# Fitting a minibinder to a hydrophobic helix with charged edges

The site on this polyketide cyclase/dehydrase poses a mixed chemical problem. A helical stretch exposes leucines, a valine and a phenylalanine, with arginines toward either end, while neighbouring loops present an isoleucine and an aspartate. A binder has to cover greasy surface while accommodating the charges around it.

Target sequence: MSTVAVTRLIEAPVVTVWRVFTDLPRRSEWLSTVTRVEMLTRDPFGAGTVWRETRTMADGGEITEEFRVRQCAVPERFVVTSPGIGADYRMTYTFVPVIEGRHRGGTMVTVVQDGHPTEPAGRLLALVFGGLAARTVEGALRRDLDDLAAAA

The starting design, a 90-residue minibinder with three helices: DDDIDFDAMDDETVEKVFSSGYRAVIYGLFGKDPESANSSLAKSVFKMFESGIETLLEKMKEDPDADYDLTEEDIEEVLEAVREQLKKMA

Here is the predicted structure of the unmutated complex.
């Protein structure tokens, strides 16, 4: 199992940050690496929501991933899972309003991504490349939170 | 042929270099998109993966009590698949 965590202060109210992040059909408009979103469910964002997201990778290639919301407590927290190739991923997003200090009225957003290898090749990749893979995931997550801060 | 020195690179450059090679390894081994495994960078990452697997297998033989949640048969099967991919990229 591997774990990466990123935290970002966003100078916007929690309800604004939540609404920008979870307006899934519009994610390609503000996420710099997302080129397409396909909704697989029609209900409002919540537990059971499923969507696909296509991203441009650093080398110019594209990858499409499918996400399912497992838990959702508006506007504070949600958990999504994504079946990968050789591993399963779980992402936990938390949105904590800043109620004191010079950043009062802002939001601390934390994402924790857990990866669980499901195949021998995935376990070997984690054993051989785990530290480098974690740096790459951390960079990608930080970029997404920076994009959120700019959009919120 | 070229060794990649990730310690000498900034984080943005590491992301570009490693994500290409790592994605190529995943897709090549799981048969998703062989076109993504066509760069010299992907070949270098496959060679690093091959070497890392060989080192791990050697360590397991030297310390049979170590638990990596893998059997030697699993590791040898993956190593064979990696070597087959390297032949295709030659």

Every gain, loss and tie described here is a computed estimate rather than a measurement, as is every structure. Each candidate makes several swaps in the best binder so far, called the reference, and is compared with it. Because swaps come together, explanations are inferences.

## The target helix and its flanks

The first candidate changes binder Lys32 to Arg and Phe49 to Trp, and the modelled interaction gets much weaker. In the reference, loop residue Lys32 rests on target Ile85, while Phe49 in helix 2 sits among target Leu124, Leu125, Val128 and Phe129. The candidate cannot be placed reliably. Since arginine preserves the charge, the likelier problem is an indole too bulky for that hydrophobic cluster.

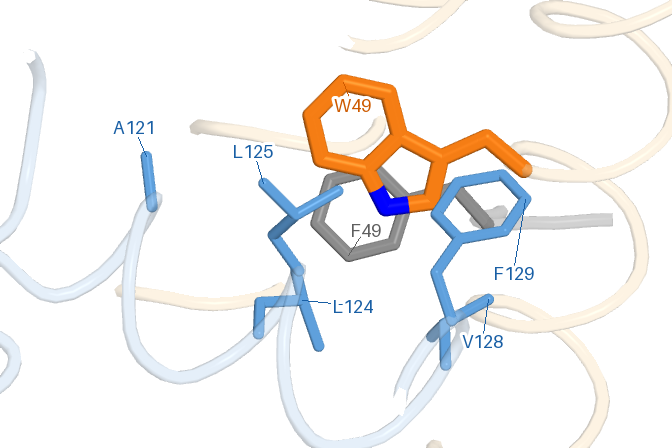
Binder Phe49 to Trp, with the old side chain gray, the new one orange, and target residues including Leu124, Leu125, Val128 and Phe129 blue. Throughout, dashed lines are the polar contacts of just the one model drawn; the text follows the consensus of the predictions, so the two can differ.

Swapping binder Val14 to Phe, Ala37 to Lys, Leu56 to Lys and Asp69 to Gly gives a better predicted binder. In helix 1, Val14 reaches only target Arg135, whereas the ring also covers Leu132 and Thr136. Binder Lys56 settles against target Leu127, Gly69 gives up a salt bridge to target Arg123, and position 37 still makes no lasting contact. The extra buried surface plausibly outweighs the lost ion pair. All four swaps enter the reference.

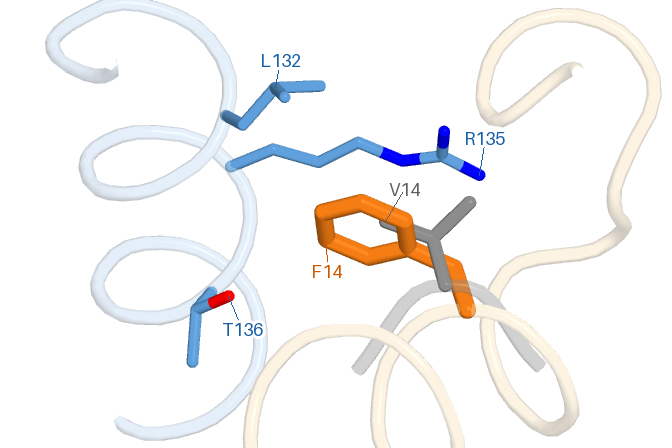
Binder Val14 to Phe, beside target Leu132, Arg135 and Thr136.

With binder Val25 to Leu, Tyr27 to Phe, Tyr68 to Phe and Gly69 to Gln, the candidate scores about level with the reference. Leu25 gains packing against target Leu125 and Phe129, and Gln69 against target Arg123, without evident benefit. The new phenylalanines keep the tyrosines' contacts with target Ile85 and Leu127, suggesting that neither hydroxyl matters much. None of these swaps is kept.

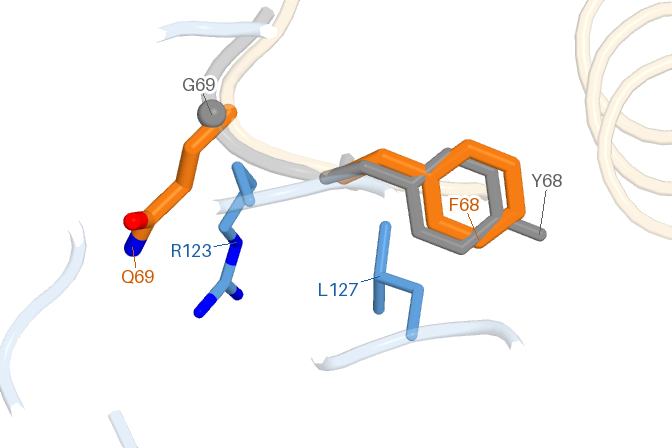
Binder Tyr68 to Phe and Gly69 to Gln, near target Arg123 and Leu127.

## The target loops and the charged rim

Changing binder Ser19 to Thr, Lys32 to Ile and Lys61 to Arg is predicted to strengthen binding. Ser19 in helix 1 only grazes the target, but threonine, with its added methyl group, lies against target Met57 and Asp59. Ile32 firms up what has become a marginal contact with target Ile85, and position 61 stays off the interface. Closer packing around the target's loops is a reasonable explanation. All three swaps are carried forward.

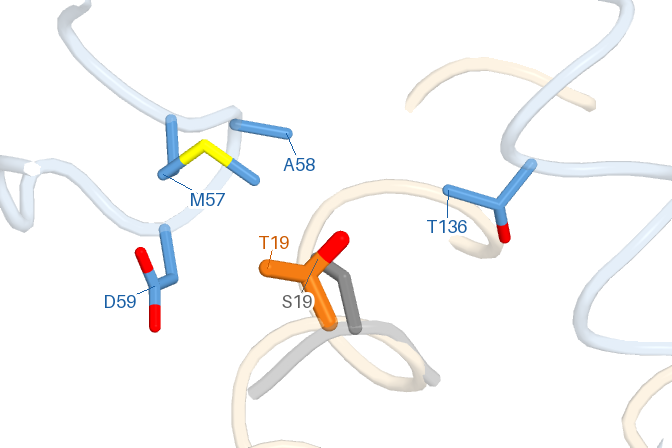
Binder Ser19 to Thr, with target Met57, Ala58, Asp59 and Thr136.

The candidate with binder Glu15 to Gln and Tyr27 to Arg, both in helix 1, scores below the reference and is dropped. Gln15 trades a salt bridge with target Arg143 for a hydrogen bond to the backbone of target Arg135 and contact with Thr136. Arg27 abandons target Ile85, which offers a charged group little. Either the lost ion pair or the lost ring could be responsible.

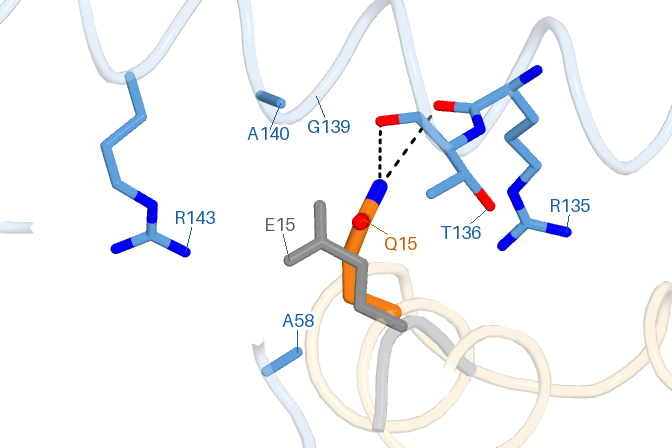
Binder Glu15 to Gln, near target Arg135, Thr136 and Arg143.

## Around target Leu124 and Ile85

Binder Lys16 to Ala with Val78 to Leu makes a much poorer predicted binder. In the reference, Lys16 touches target Ala58, and Val78 in helix 3 fits against target Pro120, Ala121 and Leu124. No dependable arrangement emerges for the candidate. Leucine may be too long for a snug fit at the start of the target helix, although losing the lysine could also contribute.

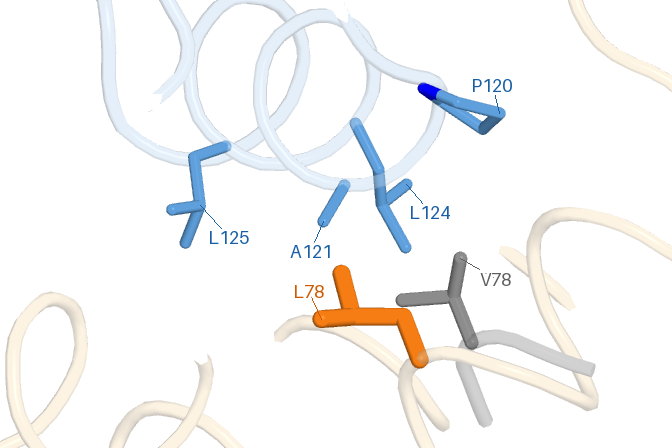
Binder Val78 to Leu, with target Pro120, Ala121, Leu124 and Leu125.

When binder Tyr27 goes to Lys and Ile75 to Val, the modelled interaction becomes far weaker. Tyr27 normally covers target Ile85, and Ile75 in helix 3 meets target Leu124. The candidate's placement is too uncertain for new contacts to be read, but removing a ring and trimming a carbon may loosen two hydrophobic patches at once.

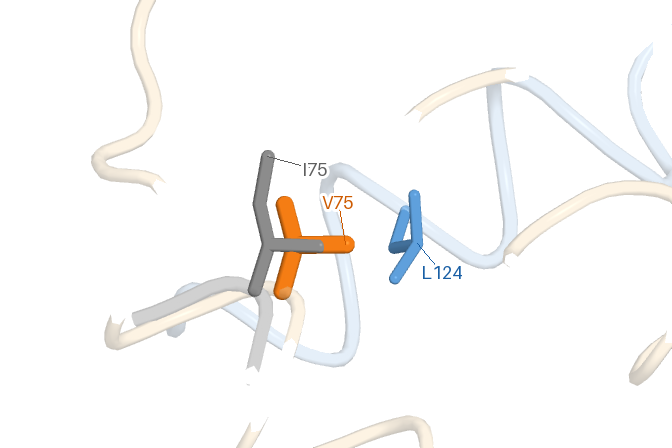
Binder Ile75 to Val, next to target Leu124.

Binder Ile26 to Val and Val45 to Phe together score above the reference. Both positions keep their partners: target Ile85 for Val26 in helix 1, and target Phe129 for Phe45 in helix 2. Elsewhere, binder Leu29 gains contact with target Leu125, while binder Asp11 loses its salt bridge to target Arg135. Ring against ring packing, or a small resettling of helix 1, may explain the gain. The reference takes both swaps.

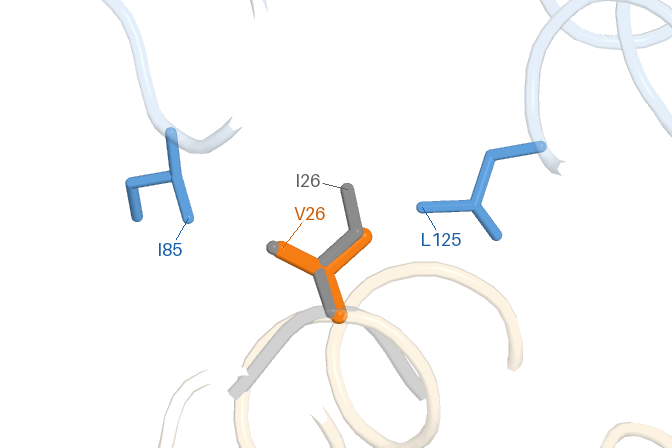
Binder Ile26 to Val, with target Ile85 and Leu125.

## The face of binder helix 1

Swapping binder Tyr22 to Met, Arg23 to Gln and Leu29 to Arg is predicted to weaken binding greatly. Met22 retains target Leu125 but loses the tyrosine's contact with target Phe129. Gln23 still touches target Met57 but cannot keep the salt bridge to Asp59, and Arg29 leaves target Leu125. The helix thus sheds both nonpolar coverage and an ion pair, and their costs cannot be separated.

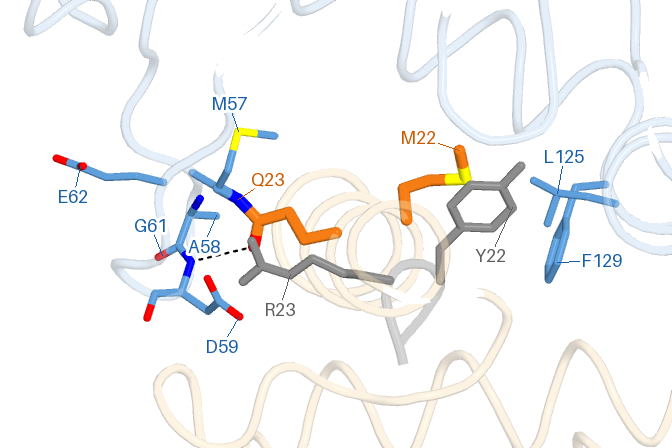
Binder Arg23 to Gln and Tyr22 to Met, near target Met57, Asp59, Leu125 and Phe129.

A candidate carrying binder Glu15 to Asp, Phe18 to Arg and Glu35 to Asp scores far below the reference. Asp15 preserves the salt bridge to target Arg143, and loop position 35 has no stable partner either way. Suspicion therefore falls on Arg18, which gains a hydrogen bond to target Thr136 but loses target Phe129. It also puts a charge beside target Leu132 and Ala133, where shedding water is probably costly.

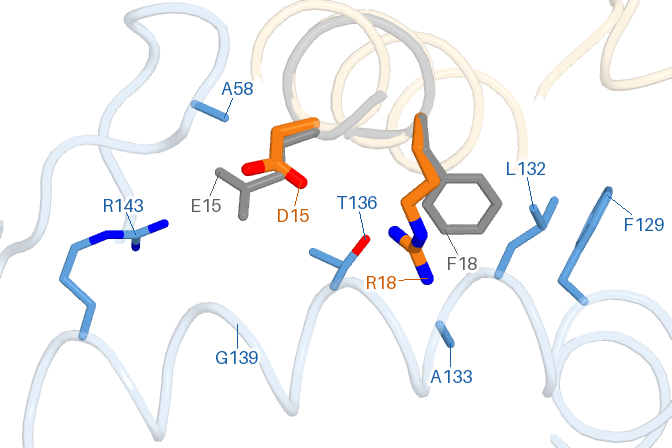
Binder Phe18 to Arg and Glu15 to Asp, with target Phe129, Leu132, Thr136 and Arg143.

Binder Arg23 to Thr, Phe30 to His and Met48 to Leu leave the modelled interaction essentially unchanged. Thr23 loses the salt bridge to target Asp59. His30 stays on target Ile85 and exchanges contacts with target Gly86 and Ala121 for a hydrogen bond to Glu119, while Leu48 in helix 2 keeps target Phe129. Either the salt bridge is worth little or the new interactions compensate for it. The reference stands.

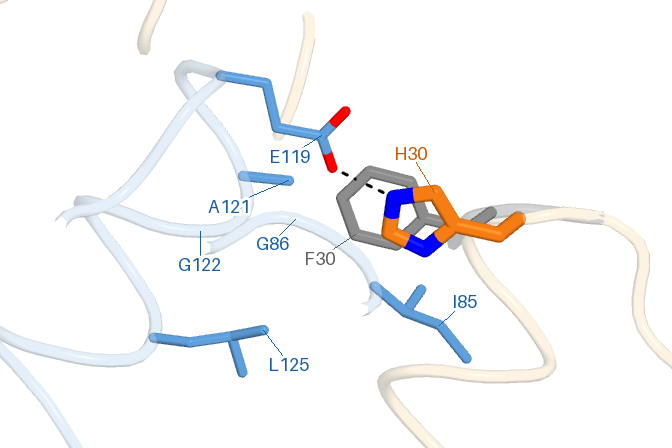
Binder Phe30 to His, beside target Ile85, Gly86, Glu119 and Ala121.

## The aromatic contacts and their neighbours

Changing binder Phe6 to Ser, Phe49 to Met, Ile53 to Glu and Ile75 to Lys produces a far poorer predicted binder. In the reference, loop residue Phe6 covers target Leu132, and the other three all meet target Leu124. The candidate finds no convincing position on the target. Removing two rings and bringing two charges toward a leucine probably undoes much of the hydrophobic fit.

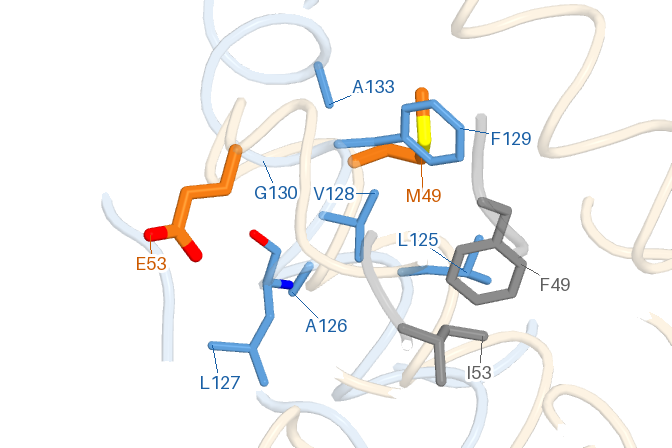
Binder Phe49 to Met and Ile53 to Glu, laid onto the reference's pose near target Leu125, Leu127, Val128 and Phe129.

The modelled interaction gets much weaker with binder Phe14 to Leu, Phe18 to Met, Ser20 to Asp and Arg23 to Ile. Leu14 loses steady contact, and of Phe18's partners Met18 keeps only target Leu132. The binder shifts, and the salt bridges to target Asp59 and Arg143 disappear. Smaller side chains may fail to hold helix 1 in register, and Asp20 may be repelled by target Asp59, which the serine touched.

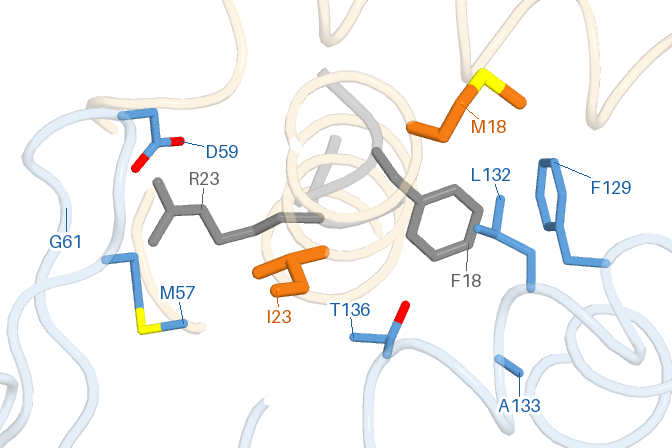
Binder Phe18 to Met and Arg23 to Ile, with target Met57, Asp59, Phe129, Leu132 and Thr136.

Binder Phe18 to Trp with Gly52 to Thr is predicted to weaken binding. Trp18 keeps target Phe129, Leu132, Ala133 and Thr136 and adds a hydrogen bond to Thr136. In helix 2, Thr52 makes fuller contact with target Val128, although binder Met48 parts from target Phe129. The contacts do not clearly explain the decline, but the added bulk may disturb nearby packing.

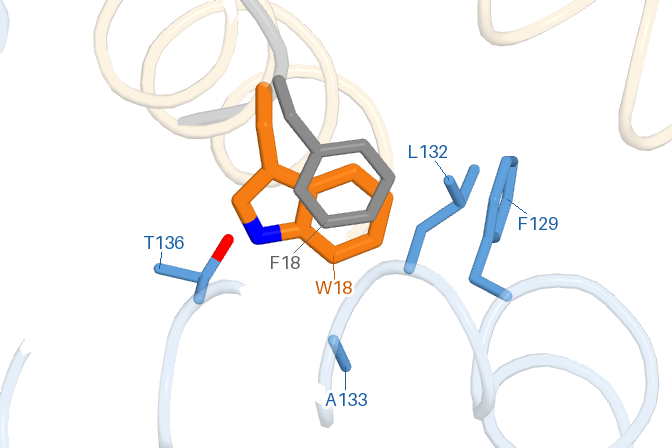
Binder Phe18 to Trp, among target Phe129, Leu132, Ala133 and Thr136.

Pairing binder Phe14 to Ile with Phe49 to Pro gives a candidate that scores far below the reference. No trustworthy complex results. The swaps remove one ring from target Leu132, Arg135 and Thr136 and another from the cluster around target Val128. Proline also lacks the backbone hydrogen that a helix uses for bonding, so it may distort helix 2.

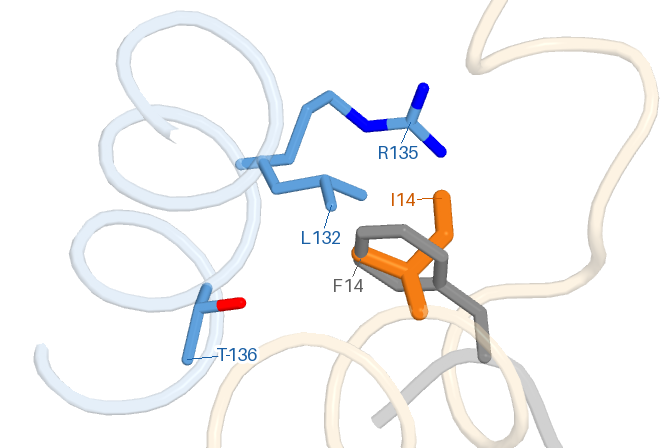
Binder Phe14 to Ile, beside target Leu132, Arg135 and Thr136.

The candidate with binder Phe30 to Tyr, Glu35 to Leu, Phe45 to Ala and Val78 to Ile is a much poorer predicted binder. Its position is unresolved, leaving only the old contacts as clues. Alanine can hardly replace a ring against target Phe129, the tyrosine hydroxyl may crowd target Gly86 or Ala121, and isoleucine, like leucine earlier, enlarges a side chain facing target Pro120.

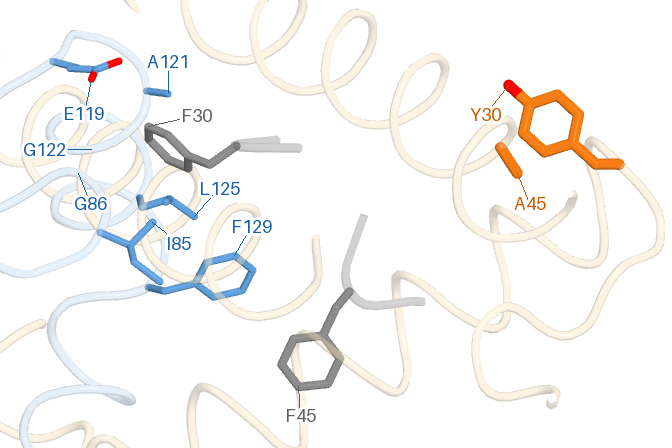
Binder Phe30 to Tyr and Phe45 to Ala, laid onto the reference's pose with target Ile85, Gly86, Ala121 and Phe129.

Swapping binder Phe14 to Leu and Arg23 to Pro makes the modelled interaction far weaker. Leu14 holds target Arg135 but loses Leu132 and Thr136, and Pro23 gives up target Met57 and Asp59. Because a candidate with Thr23 ties without that salt bridge, the likelier causes are proline's strain on helix 1 and the missing ring.

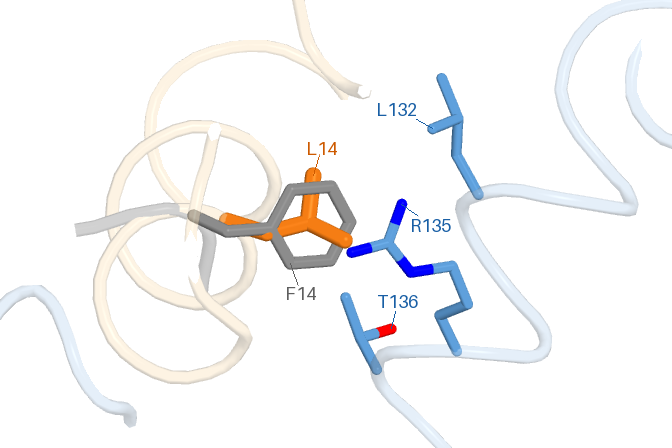
Binder Phe14 to Leu, with target Leu132, Arg135 and Thr136.

## The whole interface

The best design is the reference formed by adding Ile26 to Val and Val45 to Phe. It also carries Val14 to Phe, Ser19 to Thr, Lys32 to Ile, Ala37 to Lys, Leu56 to Lys, Lys61 to Arg and Asp69 to Gly. It is a far better predicted binder than the start, and its interface is modelled with confidence.

Its sequence: DDDIDFDAMDDETFEKVFTSGYRAVVYGLFGIDPESKNSSLAKSFFKMFESGIETKLEKMREDPDADYGLTEEDIEEVLEAVREQLKKMA

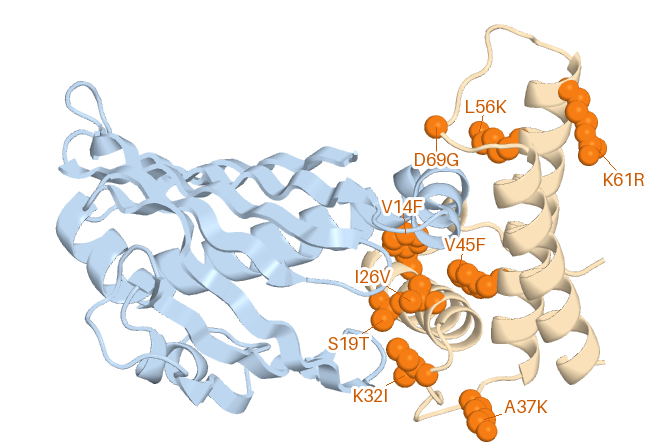
The final complex, with the target pale blue, the binder pale orange, and side chains that differ from the start as orange spheres.

The predictions favor a run of aromatic rings along the target helix: binder Phe14 and Phe18 over target Leu132 and Thr136, and binder Tyr22, Phe45 and Phe49 around target Phe129. Size appears to matter, since every candidate that replaces Phe14, Phe18 or Phe49 scores lower, even with tryptophan at the latter two. Around target Leu124, they favor keeping the aliphatic shapes of binder Ile53, Ile75 and Val78.

At the edges, the predictions favor uncharged cover for target Ile85 from binder positions 26, 27, 30 and 32, a threonine at 19 against target Met57, and an acid at 15 facing target Arg143. The salt bridges to target Asp59 and Arg123 look more negotiable. They disfavor charges in place of the hydrophobic residues at binder positions 18, 27, 29, 53 and 75, prolines within the helices, and extra bulk at 49 or 78. Each of these preferences is inferred from swaps made in combination.